A binder for this site has to satisfy two kinds of chemistry at once. Aromatic and aliphatic side chains offer greasy surface to cover, but acids and bases are scattered among them, and beside the helices lies a strand whose backbone invites hydrogen bonds. Covering the grease means finding a tolerable environment for the charges too.

The target is a dTTP/UTP pyrophosphatase from Aeromonadales, and the binder is a 124-residue nanobody, numbered sequentially rather than by an antibody scheme. All structures and binding effects here are computed estimates that experiments would have to confirm.

Target sequence: MYDLILASSSPRRRDFLNNMGLTFIIVSPEIDENPFEGEKPYDLVVRLAHNKAFAVFTNYSKNVVLAADTIVVCDNEILGKPHDREDALNMILKLSGKTHQVYTAVCIVGPQGKEEFVTVTDVTFSHFDERLAKIYVDSGESDDKSGSYALQGIAAMLIEKVNGSVSSVVGLPACQTREALERFSIFPRTVKALK

Starting nanobody: QVQLQESGGGLVQAGGSLRLSCAASGRTSGIYDMGWFRQAPGKEREFVATVNLYDGITVYADFVKGRFTLSRDNAKNMVYLQMNSLKPEDTAVYYCGASAWSRDERIWRSTTYWGQGTQVTVSS

In silico complex, binder last:
Amino acid sequence: MYDLILASSSPRRRDFLNNMGLTFIIVSPEIDENPFEGEKPYDLVVRLAHNKAFAVFTNYSKNVVLAADTIVVCDNEILGKPHDREDALNMILKLSGKTHQVYTAVCIVGPQGKEEFVTVTDVTFSHFDERLAKIYVDSGESDDKSGSYALQGIAAMLIEKVNGSVSSVVGLPACQTREALERFSIFPRTVKALK
Amino acid sequence: QVQLQESGGGLVQAGGSLRLSCAASGRTSGIYDMGWFRQAPGKEREFVATVNLYDGITVYADFVKGRFTLSRDNAKNMVYLQMNSLKPEDTAVYYCGASAWSRDERIWRSTTYWGQGTQVTVSS
């Protein structure tokens, strides 16, 4: 018997749930993730998390389903995944010396009802020039990441400060998710730390 | 605060139809989702149908697909559940739910408000 269904293919979200000692199956949602014209960041991320959860829940309506969506926003512009490394370089340079926002929306739905929330985390990049940005982009870490970076990897050297939920920036606000899951009677269990 | 009032429940023979209504009142501007859950005696509450008021997308539980239709009137903050081809196993208290955002700078959470429920009884 599993506690929930994870409606996400993200390895990072899987890892967060595993670290809570939860048992789950993964059912990957298929939805149209395109933004509507003029859609605000908050509205987009909420809509995508909601739609991912319900796309799975319609076939699993006796189970608890968890989905999430994460976007990177700088100067009110949503930064997606780069098309290529030149695009990634431009995104990284846009982030240089600025505080940008990472939005992660979570939707949990089950027979008991629904919980939805959004966390907004400020991430501040240090000032750096094109030379350092290119060193980072050439690593390849940026290739498949929204905003062209990952918090807990090579990009750590670019990041001056995080204000908010660190796990939200990675892909799931784990503390807030744990609290919400407890309202669905899903509780963490002991997981042994790796040595 | 949001208040929800269900209506339209009652007694009906198997194969019959009922239309449930739910009206939202109070501070309704933050409502983004409305729908129906049901609970039969001795059973857990189960999802029936919901509509996202932002994009109009409607989701139904598998057991009601093709028999129930959820519709809405945004101007009146109402949703309707048309229930056709009713079966005795559809007997339950039907609860309207509405989800509304509560916001602060760092975390935006939804709160789901529930109506008192309306009884639907389907006789054999």

At the outset, the nanobody's CDR2 loop and nearby framework lie against the helical part of the target, around Arg47 and Phe54. CDR3 runs along the target strand containing Glu116 and Val118, and CDR1 reaches the target's Lys114 and Glu116. Each design adds mutations to the best sequence so far, the template, and is compared with it.

What happens with R103Y + W108L, both in CDR3? The modelled interaction gets weaker. In the template, Arg103 only grazes the target's Tyr42, while Trp108 rests against Tyr42 and Val118 and pairs its backbone with Val118. Leucine keeps the grease but gives up the flat ring, which may matter here. The new complex is too uncertain to show what either replacement does.

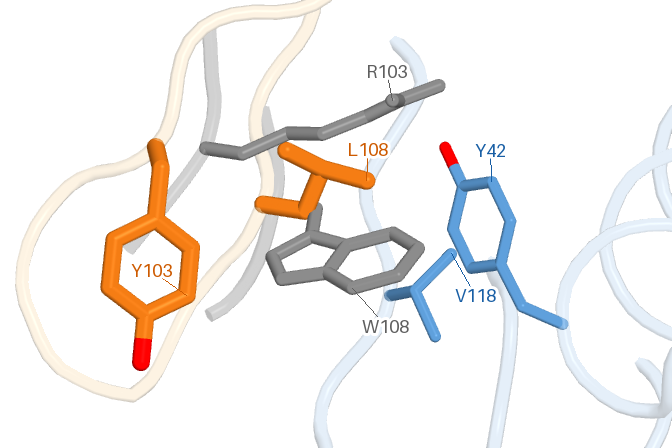
R103Y + W108L near target Tyr42 and Val118, with old side chains in gray, new ones in orange and target residues in blue. Only one of the repeated predictions is pictured each time, with dashes for its possible hydrogen bonds; the discussion ignores those that don't recur across predictions.

How does CDR3 take S99N + R106M? Again the modelled interaction weakens. The binder's Ser99 hydrogen-bonds to target Lys114, and its Arg106 makes a salt bridge to Asp122 and a backbone bond to Val120. Methionine cannot supply that charge, and asparagine needs more room than serine. With no reliable placement for the mutant, either could be responsible.

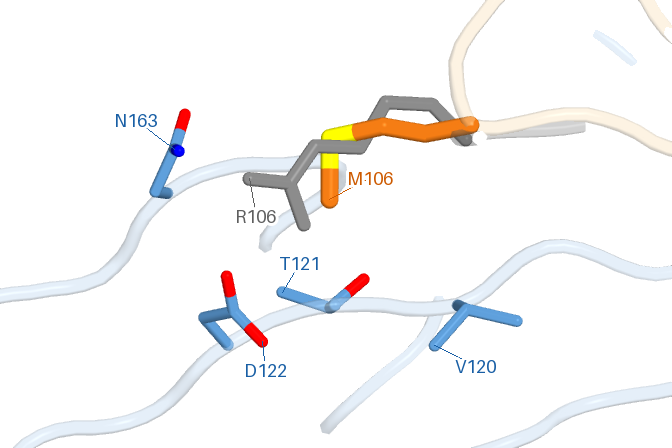
R106M with target Val120, Thr121, Asp122 and Asn163.

What about Y32H + R109K, in CDR1 and CDR3? This pair strengthens the modelled interaction and becomes the template. His32 keeps the tyrosine's hydrogen bond to target Glu116, with less surface contact. Lys109 loses the arginine's contact with target Phe117 and its salt bridge to Glu179, yet stays near the positive Arg183. The binder's Ser110 also drops a bond to the Glu116 backbone. These are mostly losses, so the contacts do not explain the gain.

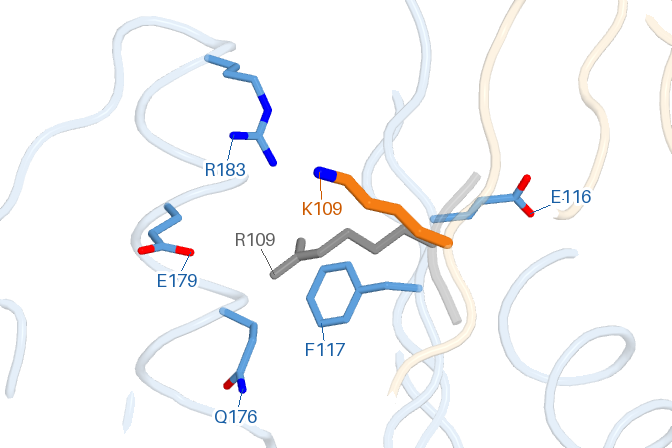
R109K with target Glu116, Phe117, Gln176, Glu179 and Arg183.

Where does D33F + S110L lead? To a much weaker modelled interaction. The template's Asp33, in CDR1, hydrogen-bonds to target His50 and forms a salt bridge with Lys114. Ser110, in CDR3, sits against target Glu116, backbone paired to backbone. The mutant cannot be positioned with confidence, but larger, greasy side chains plausibly fit poorly among these polar partners.

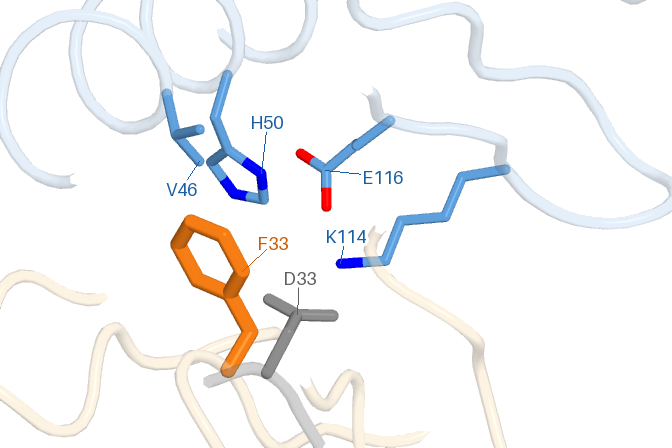
D33F with target Val46, His50, Lys114 and Glu116.

And D55N + R106Q, which swap charges for amides in CDR2 and CDR3? The modelled interaction weakens sharply, leaving no dependable structure. The binder's Asp55 lies against target Phe36 and Arg47 and hydrogen-bonds to Asn51, while Arg106 pairs with target Asp122. Amides can still hydrogen-bond, but neither offers an opposite charge to those charged neighbours.

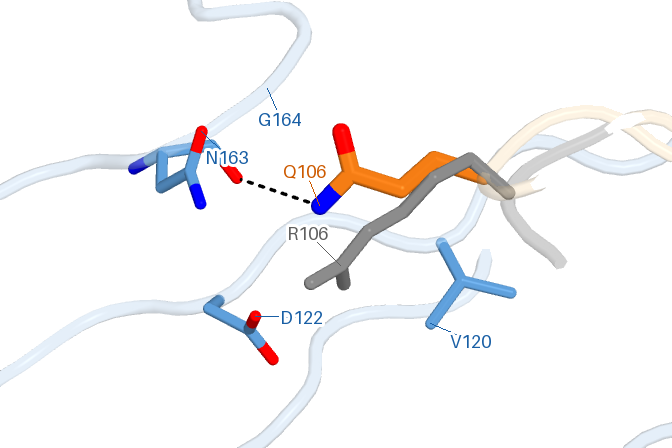
R106Q with target Val120, Asp122, Asn163 and Gly164.

What does S99Y + W108M do in CDR3? It makes the modelled interaction far weaker, and the binding arrangement becomes uncertain. In this template Ser99 just brushes target Lys114 and Glu116, so a tyrosine adds considerable bulk near both. Methionine, like leucine earlier, removes the ring that the binder holds against target Tyr42. Both are reasonable suspects.

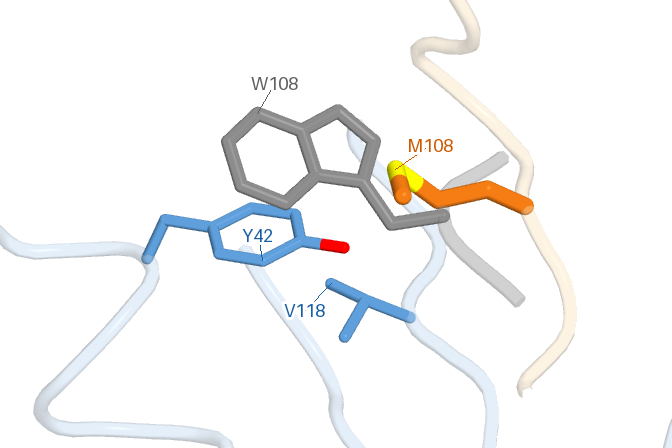
W108M with target Tyr42 and Val118.

Do different amides, D55Q + R106N, change the picture? No, the modelled interaction is again much weaker, with no trustworthy placement. Binder position 55 loses its negative charge beside target Arg47, and position 106 its positive charge beside Asp122. Since changing the amide lengths does not help, lost charge is a plausible common cause, though the two positions are not separated.

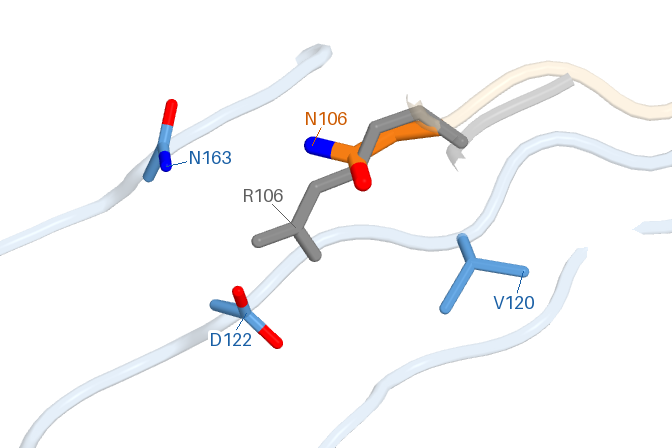
R106N with target Val120, Asp122 and Asn163.

How do the CDR3 neighbours W108Y + K109R fare? The modelled interaction becomes much stronger, and this design takes over as the template. Tyr108 keeps the backbone bond to target Val118 and lies against both Val118 and Tyr42, where the tryptophan in the previous template leaned only on Tyr42. Arg109, the original residue, regains its salt bridge to target Glu179.

Elsewhere, the binder's Asn52 gains hydrogen bonds to target His50 and Asn51, and its Tyr54 reaches Val46, although Arg106 loses its backbone bond to Val120. The smaller ring may let the whole nanobody settle differently, but the restored arginine could share the credit.

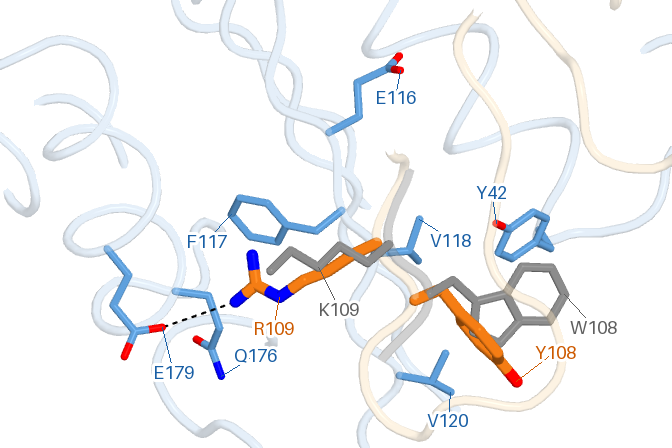
W108Y + K109R with target Tyr42, Phe117, Val118 and Glu179.

What comes of N52V + I107L, in CDR2 and CDR3? A large drop in the modelled interaction. Val52 still touches target His50 but cannot make asparagine's hydrogen bonds to His50 and Asn51, and the binder's Asp33 loses its hold on His50 too. Leu107 reaches target Phe117 and Gln176, where isoleucine only skimmed Val118, and Arg106 reconnects with target Val120 and Asp122. The polar losses at the helix seem to outweigh these gains.

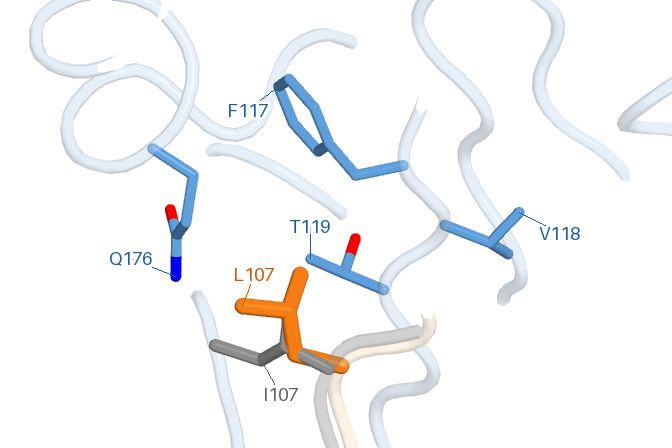
I107L with target Phe117, Val118, Thr119 and Gln176.

What if CDR3 receives S102T + Y108W? The modelled interaction is far weaker. Neither serine nor threonine at binder position 102 has a lasting contact, and Trp108 meets target Tyr42 and Val118 just as tyrosine does. Farther off, the binder's Tyr54 gains contacts while Asp33, Phe37 and Phe47 lose some. The result fits a preference for tyrosine at 108, but local contacts do not explain it, and threonine could be disturbing the loop.

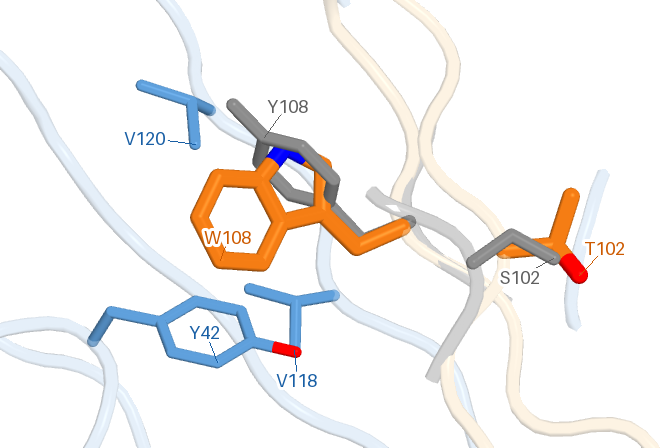
S102T + Y108W with target Tyr42, Val118 and Val120.

How does CDR2 respond to Y54D + D55S? The modelled interaction weakens greatly. The template's Tyr54 covers target Asp43, Val46 and Arg47, while Asp55 touches Phe36, forms a salt bridge with Arg47 and hydrogen-bonds to Asn51. Neither replacement keeps a stable contact. Moving the acid along by one position apparently cannot stand in for a ring and an acid side by side.

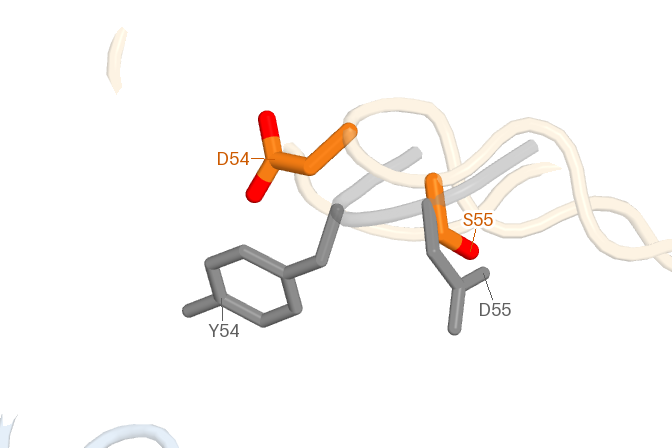
Y54D + D55S, with the old binder laid onto the new pose and no target residue close enough to draw.

What is the effect of G30S + H32R in CDR1? The modelled interaction gets stronger, and both mutations join the template. Binder position 30 stays clear of the target. Arg32 trades histidine's hydrogen bond to target Glu116 for a salt bridge with Asp43 and contact with Val46, a natural job for a long chain with a charged tip.

The binder's Tyr54 shifts from Val46 toward target Phe36 and Glu39, while Asp33 and Asn52 lose their hydrogen bonds to His50. Arginine is the more visible contributor, though serine might help by restraining the loop.

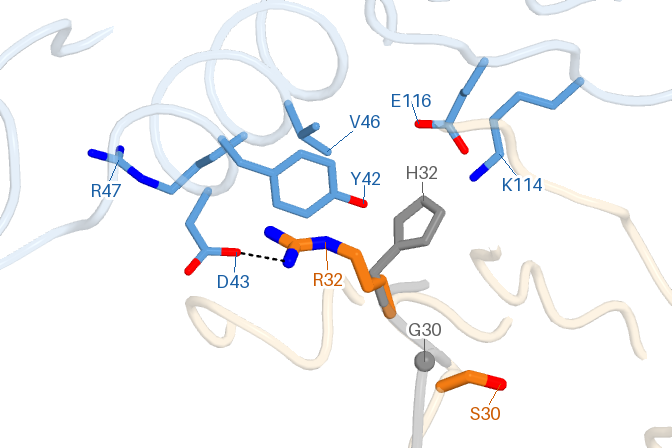
G30S + H32R with target Asp43, Val46 and Glu116.

What follows from Y54F + W101K, in CDR2 and CDR3? The modelled interaction is much weaker. The binder's Tyr54 lies across target Phe36, Glu39, Asp43 and Arg47 and hydrogen-bonds to Glu39. Its Trp101 spans target Tyr42, Val46, Glu116, Phe117 and Val118. Both replacements lose steady contact altogether. Phenylalanine lacks the hydroxyl, and lysine is probably a poor substitute for a broad ring on a largely hydrophobic patch.

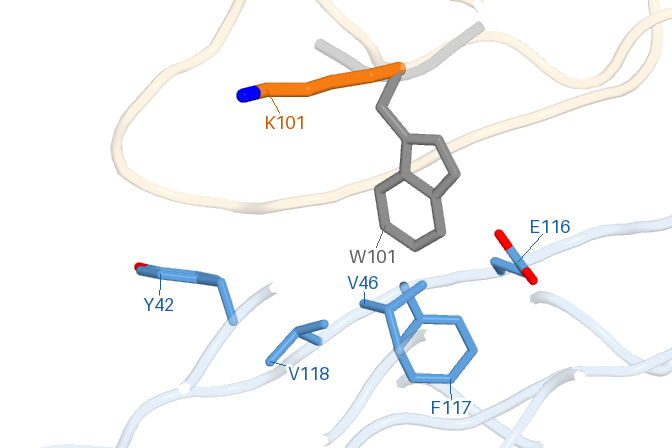
W101K with target Tyr42, Val46, Glu116, Phe117 and Val118.

What does the model make of D33Y + T50S, in CDR1 and CDR2? The predicted interaction gets weaker. Tyr33 touches target His50, Phe54 and Lys114 and removes an acid from beside Glu116, but gives up the salt bridge to Lys114. Ser50, lacking threonine's methyl, hardly reaches target Phe54. The binder's Asp55 and Tyr60 also lose hydrogen bonds to target Asn51 and Thr58. The added aromatic contact appears not to cover these costs.

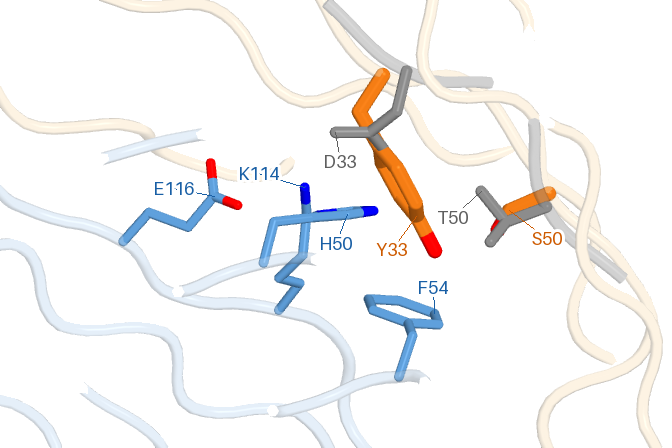
D33Y + T50S with target His50, Phe54, Lys114 and Glu116.

How about R32K + S110D, in CDR1 and CDR3? The modelled interaction falls off steeply. Lys32 abandons target Asp43 and Val46 for a salt bridge with Glu116, which puts it near the positive Lys114. Asp110 keeps the backbone pairing and gains a salt bridge to Lys114, but replaces serine's hydrogen bond to Glu116 with a neighbouring negative charge. Each of these bridges thus comes with a likely repulsion, and lysine does not reproduce arginine's role.

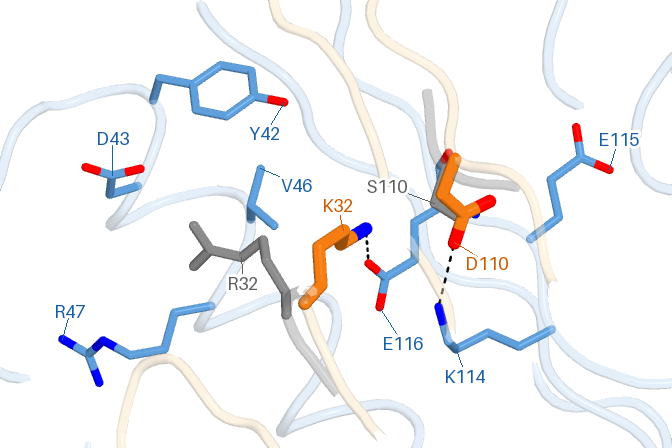
R32K + S110D with target Asp43, Val46, Lys114 and Glu116.

Where does Y54W + T112G, in CDR2 and CDR3, come out? Far below the template in modelled interaction strength. Trp54 makes only glancing contact with target Phe36 and Asp43, losing tyrosine's hydrogen bond to Glu39 and its contact with Arg47. Gly112 gives up a marginal touch on target Lys114. The bigger ring seems to fit badly, although glycine may also loosen CDR3.

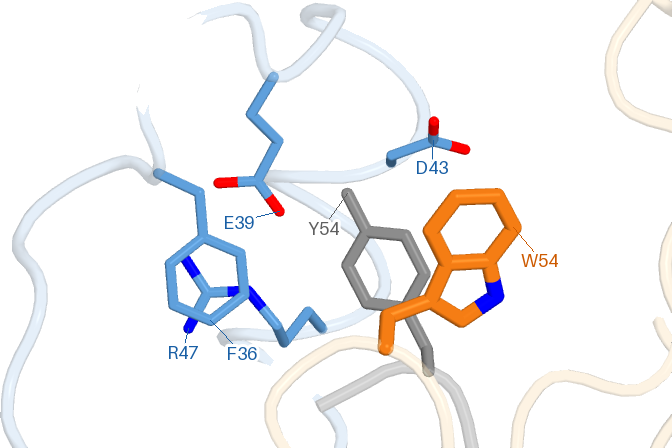
Y54W with target Phe36, Glu39, Asp43 and Arg47.

What happens when the same two loops carry Y54L + W101N? The modelled interaction weakens substantially. Of tyrosine's target partners, Leu54 retains only Arg47, and Asn101 makes no persistent contact with the patch around Tyr42 and Val118. Smaller side chains probably leave both surfaces poorly covered.

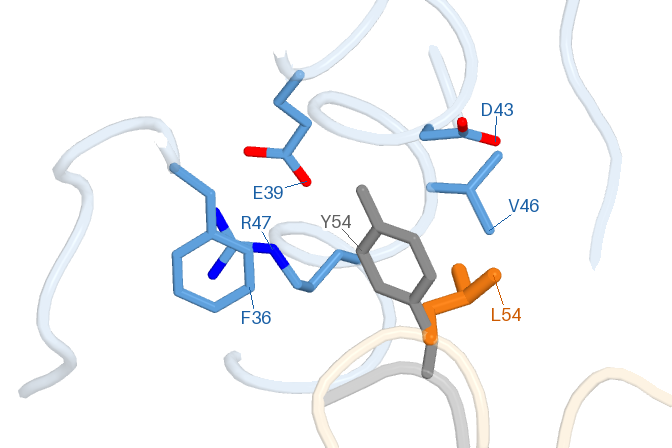
Y54L with target Phe36, Glu39, Asp43, Val46 and Arg47.

And S99Y + W101Y, two tyrosines in CDR3? This design has a much weaker modelled interaction. Tyr99 leans on target Lys114 without serine's hydrogen bond. Tyr101 keeps target Val46 and hydrogen-bonds to Glu116, but loses Tyr42, Phe117 and Val118, while the binder's Ser110 loses contacts with Glu116 even as it gains a bond to its backbone. A single ring may be too small at 101, or the bulk at 99 may displace the loop.

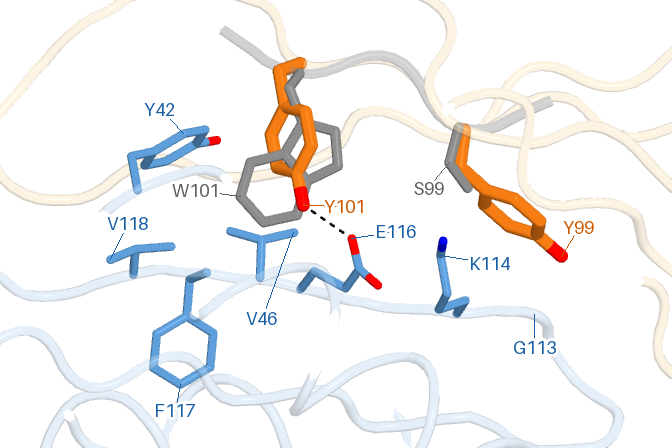
S99Y + W101Y with target Tyr42, Val46, Lys114, Glu116 and Val118.

The best design overall is the template produced by G30S + H32R. Relative to the start it carries G30S + Y32R + W108Y, with Arg109 restored. Its modelled interaction is much stronger than the original's, and its interface is predicted with confidence.

Final nanobody: QVQLQESGGGLVQAGGSLRLSCAASGRTSSIRDMGWFRQAPGKEREFVATVNLYDGITVYADFVKGRFTLSRDNAKNMVYLQMNSLKPEDTAVYYCGASAWSRDERIYRSTTYWGQGTQVTVSS

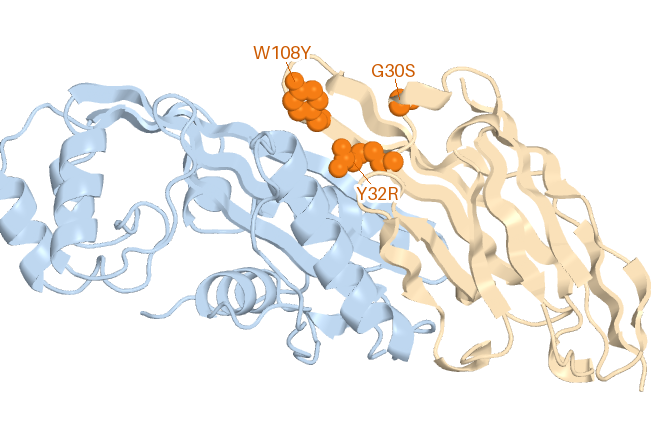
The final complex, with the target in pale blue, the binder in pale orange and side chains that differ from the start as orange spheres.

So what does this target want? Mutations come in pairs throughout, so single-position preferences are inferences. Along the strand, the predictions favor Trp101 across the target's Tyr42, Val46 and Val118, Tyr108 beside Tyr42, and backbone pairing from binder positions 108 and 110 to Val118 and Glu116. Small, neutral serines at 99 and 110 suit the charged target residues Lys114 and Glu116.

On the helical side, they favor Arg32 against target Asp43, Asp33 against Lys114, and a CDR2 with Asn52 and Asp55 bonding to Asn51 and Tyr54 offering its hydroxyl to Glu39. The binder's Phe47, Thr50 and Val59 cover target Phe54. Arginines at 106 and 109 remain in the best design, but their salt bridges are absent from its final model, so their role is less certain.

The predictions argue against replacing Tyr54 or Trp101, dropping the ring at 108, removing the acids at 33 and 55, or adding bulk or charge at 99 and 110. They favor side chains matched in both shape and polarity to their patch of the target, since an extra contact here often comes at the cost of others.